The target is a bacterial protein containing a DUF1330 domain, and the binder is a helical minibinder of 67 residues.

Target sequence: MSKYYSVVEVTPSSTDWIPDYIEQVTKLVAKHGGQYLARTGSFDQMEGDREKAALCVIIEWPSKAAALGLMEDSDYAPHFKARSEGAMNHHMFVEAKDDFI

Starting binder: GMSPEAQRAKLAALLAEAKREGKPRSPMEEALRFIGEVHKDAVRAGTKPARRLYQELLRQFFQVFLQ

The site spans a target helix (I18, P19, D20, I22, E23), strands (T11, P12, R39, T40, A54, L55) and loops (S13 to T15, G41, S42, E51 to A53). All structures and outcomes here come from computation, not experiment. Each variant is compared with its parent, the best design so far, and replacements are always in the binder.

Q: Assume Q63->N is introduced. Is binding predicted to drop?

A: No, it is predicted to stay about level. In helix 3, Q63 hydrogen-bonds to the backbone of target G41 and rests against G41 and S42. The shorter asparagine trades packing on S42 for a hydrogen bond to its backbone, apparently an even exchange. The parent stays.

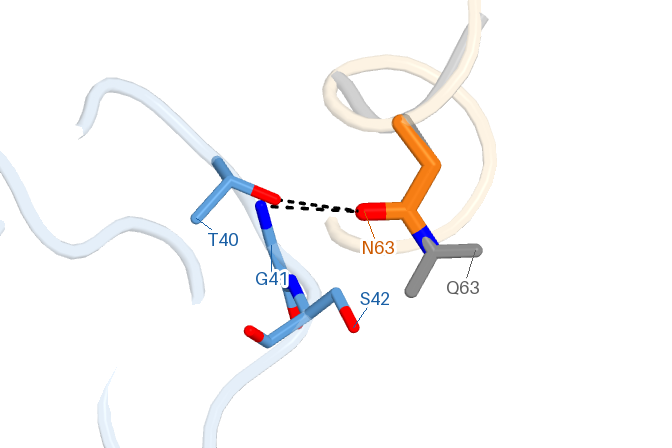
Q63->N near target T40, G41 and S42, with the old side chain gray, the new one orange and target residues blue. The close-ups each come from a single predicted structure, whose polar contacts are dashed; some don't hold up in repeat predictions, and the text doesn't count them.

Q: Does L58->V strengthen or weaken the modelled complex?

A: It weakens it greatly, and no reliable pose emerges. L58, in helix 3, lies against target P12 and A54. Valine is shorter and less suited to a helix, so it may fit this nonpolar patch poorly, though without a pose that is conjecture. Leucine stays.

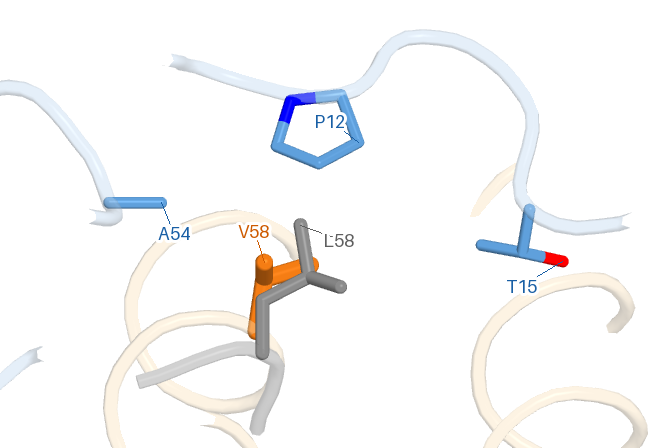
L58->V beside target P12, T15 and A54.

Q: Is the R25->M variant predicted to improve on the parent?

A: No, it is a large step backward, with no trustworthy placement on the target. R25, in helix 2, leans on target P19 and forms salt bridges with D20 and E23. Methionine is long but uncharged, so the missing charge pairing is a likely cause. Arginine is kept.

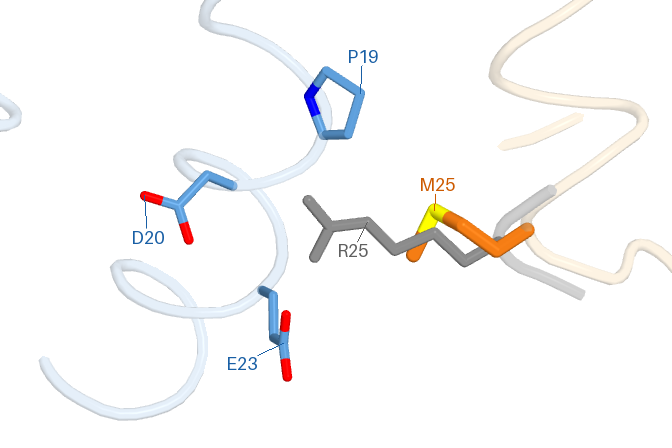
R25->M with target P19, D20 and E23.

Q: Is P24->T + V43->E predicted to harm or help the complex?

A: It helps. Neither position 24, in a loop, nor position 43, in helix 2, touches the target steadily before or after. The contacts do not explain the gain, and neither replacement can be credited alone. This variant becomes the parent.

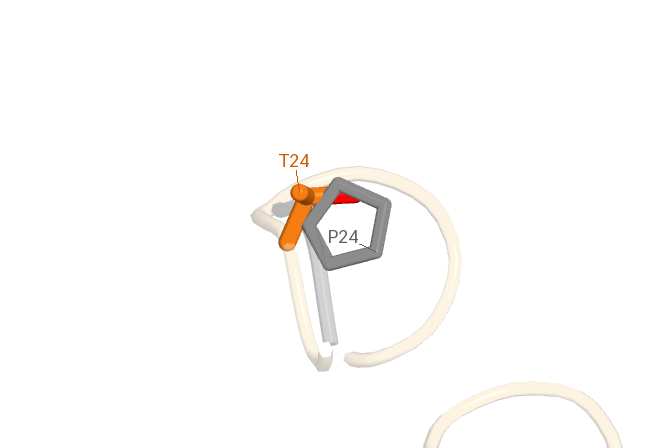
P24->T, with no target residue close enough to draw.

Q: What is the predicted verdict on A12->D: tighter, looser or the same binding?

A: About the same. Position 12, in helix 1, makes no lasting target contact with either side chain. Binder Q63 loses its hydrogen bond to target G41, at no evident cost. The replacement is not carried forward.

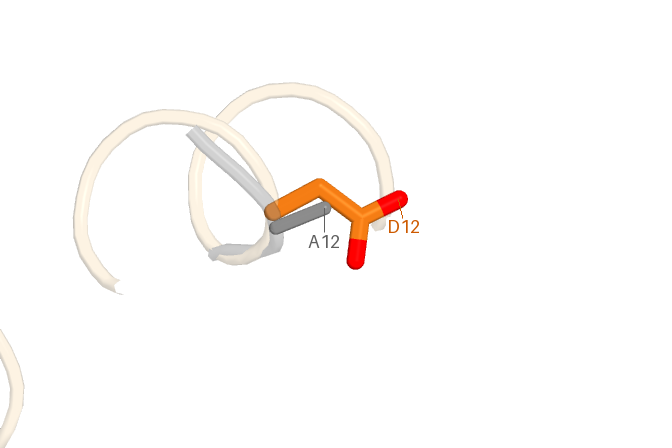
A12->D, with no target residue near enough to show.

Q: Does the R25->S variant retain less predicted affinity than the parent?

A: Yes, it retains less. The small, neutral serine has no steady hold on the target, giving up the packing on P19 and the salt bridges to D20 and E23. This acidic stretch seems to need a long, positive partner. R25 remains.

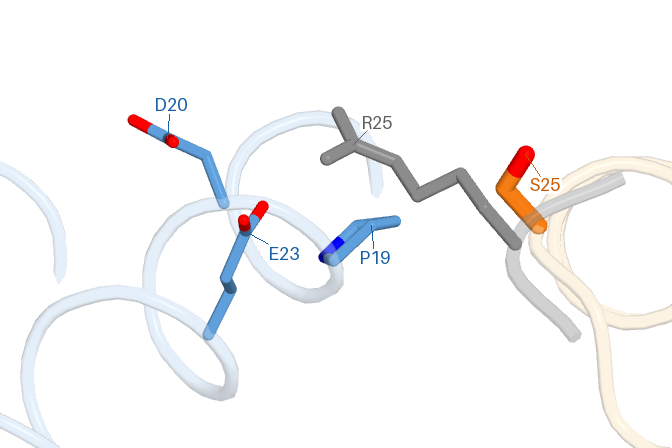
R25->S opposite target P19, D20 and E23.

Q: Assume R25->M + R59->K is introduced. Is binding predicted to drop?

A: Yes, it is predicted to drop sharply, and the pose is uncertain. Besides R25's salt bridges, the pair puts at stake R59 in helix 3, which packs against target G41, K52 and A54 and hydrogen-bonds to the backbone of A53. R25->M alone does similar damage in the earlier parent, so lysine's own effect is unknown. Neither is kept.

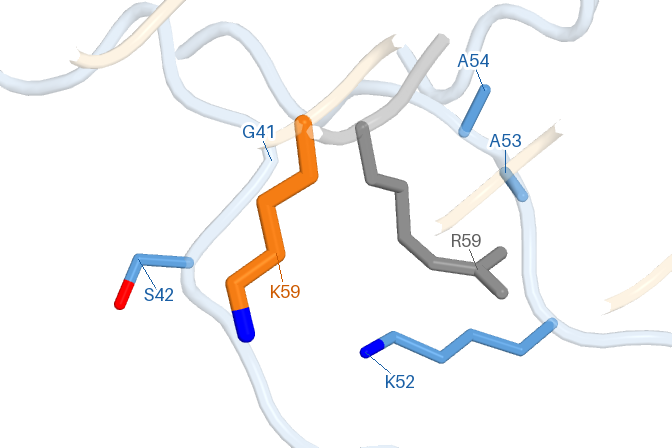
R59->K among target G41, S42, K52, A53 and A54.

Q: Does G36->A strengthen or weaken the modelled complex?

A: It strengthens it. Both residues only graze target T15, and the hydrogen bonds from binder L32 to T15 and from binder Q63 to target G41 disappear, so contacts do not account for the gain. Alanine favors a helix more than glycine does and may steady helix 2. This is the new parent.

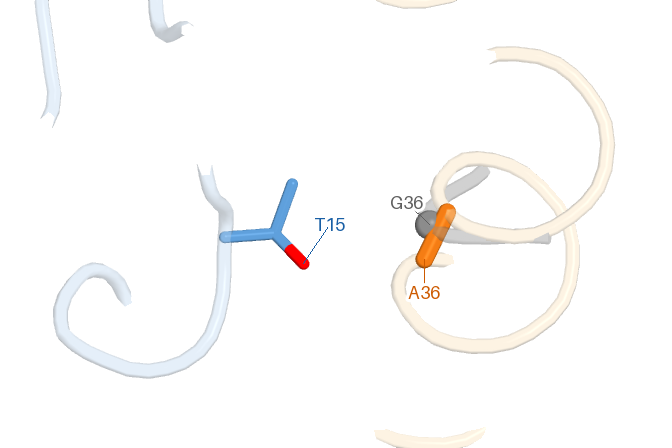
G36->A next to target T15.

Q: Is the R25->N variant predicted to be an improvement on the parent?

A: No, it is a big step backward. Asparagine just brushes target E23, without arginine's salt bridges or packing on P19, and binder M28 loses touch with target I22. Polarity alone appears to be no substitute for reach and charge. The parent stands.

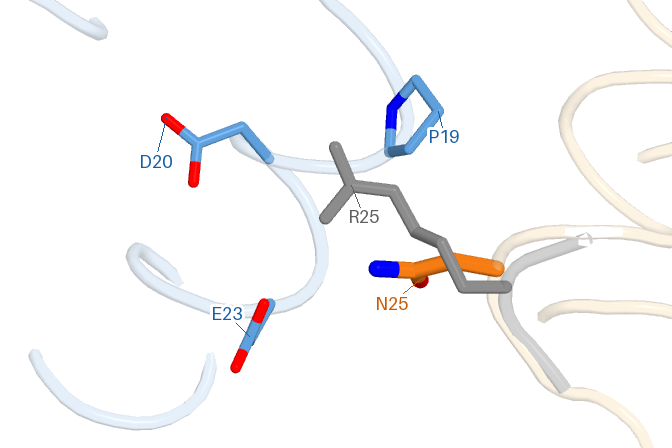
R25->N facing target P19, D20 and E23.

Q: Is Q55->I harmful or helpful to the predicted complex?

A: Very helpful. Q55, in helix 3, lies against target T11 and E51 and hydrogen-bonds to E51. Isoleucine gives up that bond, keeps the packing and also reaches target A54. Covering this nonpolar surface is probably worth more than a hydrogen bond that water could supply instead. I55 joins the parent.

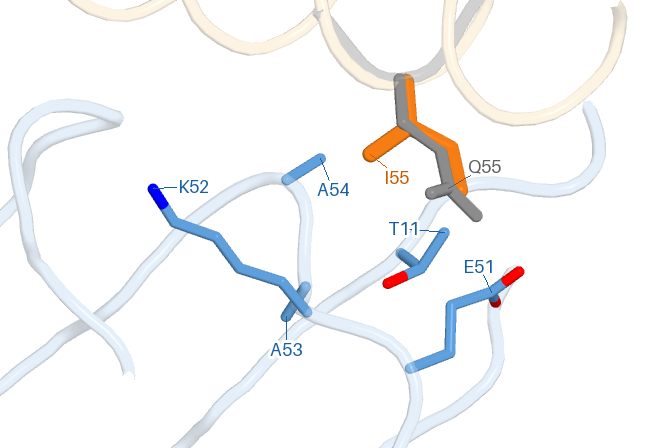
Q55->I with target T11, E51, K52, A53 and A54.

Q: Is binding with L32->Q + F62->M predicted to be tighter, looser or the same?

A: Much looser. In helix 2, L32 covers target T15, I18 and P19, whereas glutamine offers only a hydrogen bond to the T15 backbone. In helix 3, methionine keeps F62's contacts with target P12, I18, A54 and L55. Binder F61 and F65 gain packing, but R25 loses its salt bridges and its contact with P19. The interface seems to shift, and neither replacement can be singled out. Both are dropped.

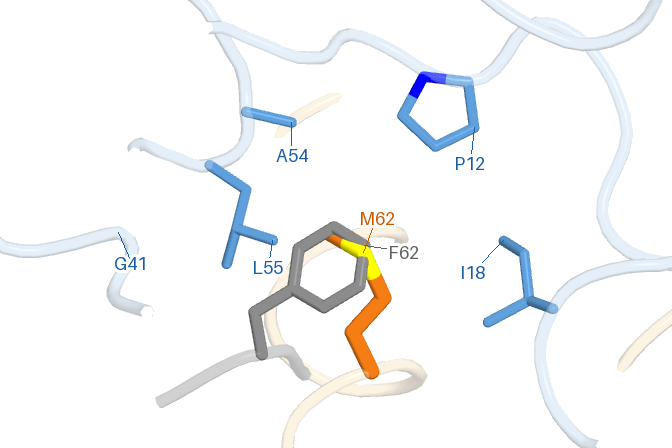
F62->M amid target P12, I18, G41, A54 and L55.

Q: Is the M28->L variant expected to retain less affinity than the parent?

A: Yes, far less. M28 extends from helix 2 to target P19 and I22, while leucine makes no steady contact. Both are hydrophobic, so methionine's longer, more flexible chain is probably what matters. M28 stays.

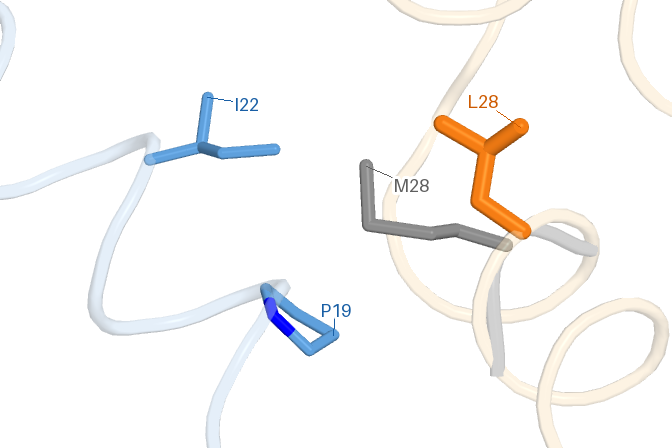
M28->L near target P19 and I22.

Q: Assume R59->F is introduced. Is binding predicted to fall?

A: Yes, steeply. Despite the nearby positive charge of target K52, arginine hydrogen-bonds to the backbones of K52 and A53 and packs against G41, K52 and A54. Phenylalanine cannot donate such bonds and only skims G41 and A54, while binder I55 loses contact with target E51. This loop seems to prefer a flexible donor, and R59 is retained.

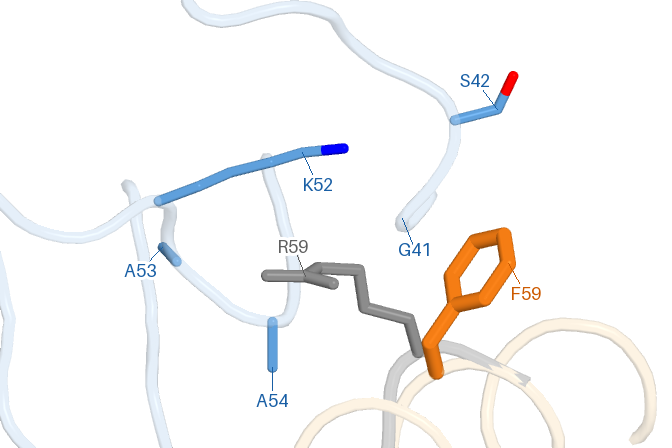
R59->F beside target G41, S42, K52, A53 and A54.

Q: Does L58->F strengthen or weaken the computed complex?

A: It weakens it severely. The ring keeps leucine's contacts with target P12 and A54 and adds T15 and I18, but binder F62 loses its packing on I18. The ring may crowd its neighbor. Together with the valine result, this suggests a space fitted to leucine, which stays.

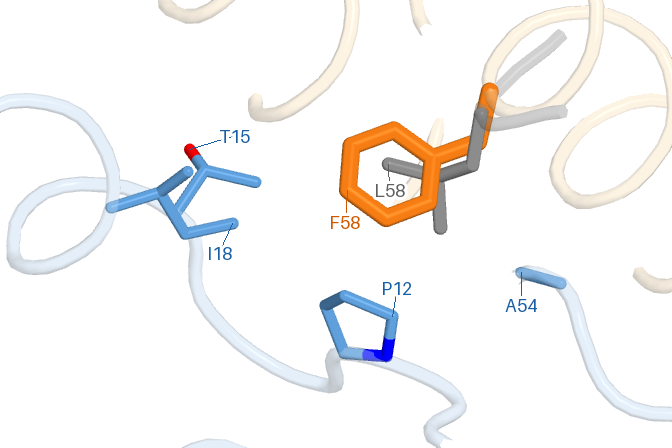
L58->F against target P12, T15, I18 and A54.

Q: Is the Y54->R variant predicted to improve on the parent?

A: No, it falls far behind. From helix 3, either side chain hydrogen-bonds to the backbone of target P12. With arginine, however, binder H39 no longer packs on target S13, nor binder R51 on target E51. The tyrosine ring may help position these neighbors, and it is kept.

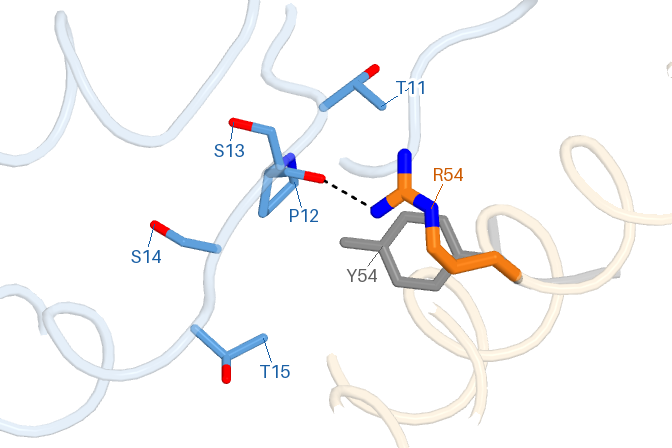
Y54->R along target T11, P12, S13, S14 and T15.

Q: Is F61->I predicted to be harmful or helpful to the complex?

A: Harmful. F61, in helix 3, only grazes target I18, and isoleucine has no steady contact. Binder E29 gains packing on target P19, but R25 loses its salt bridge to target D20. The ring may support the interface indirectly. The parent is unchanged.

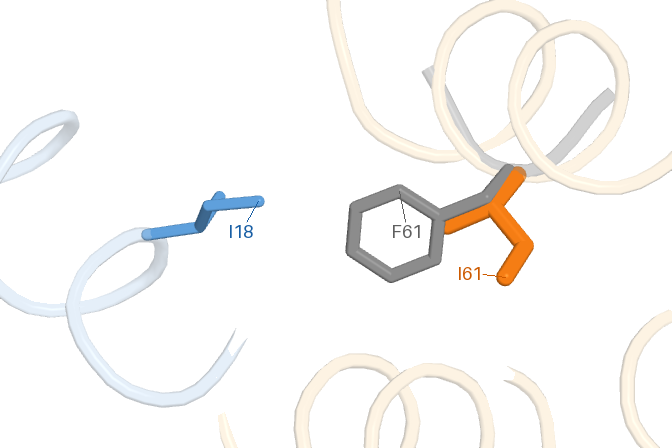
F61->I near target I18.

The best design overall carries P24->T + G36->A + V43->E + Q55->I. It is predicted to bind far better than the start, and its interface is modelled with confidence.

Final binder: GMSPEAQRAKLAALLAEAKREGKTRSPMEEALRFIAEVHKDAERAGTKPARRLYIELLRQFFQVFLQ

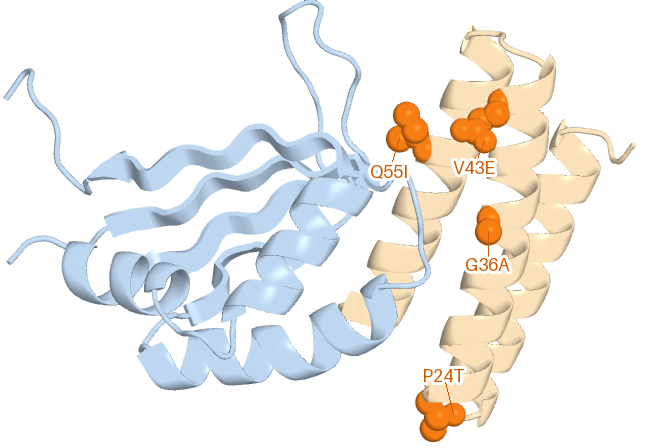
The whole final complex, with the target pale blue, the binder pale orange and side chains that differ from the start as orange spheres.

The predictions favor a well-fitted hydrophobic center. Binder I55 and L58 cover target T11, P12 and A54, and the flexible M28 reaches target P19 and I22. Binder L32, F62 and L66 complete this surface, though none is tested alone. Around it, the predictions favor a long, positive R25 for target D20 and E23, a hydrogen-bond donor such as R59 for the backbone of target K52 and A53, and aromatic rings at binder positions 54 and 61. Binder position 63 accepts either amide. Alanine is preferred to glycine at 36, and T24 with E43 helps without steady target contact.

The predictions argue against neutral residues at binder position 25, leucine at 28, valine or phenylalanine at 58 and phenylalanine at 59. They also caution against keeping or adding a contact at the expense of neighboring ones, as with R54 and F58.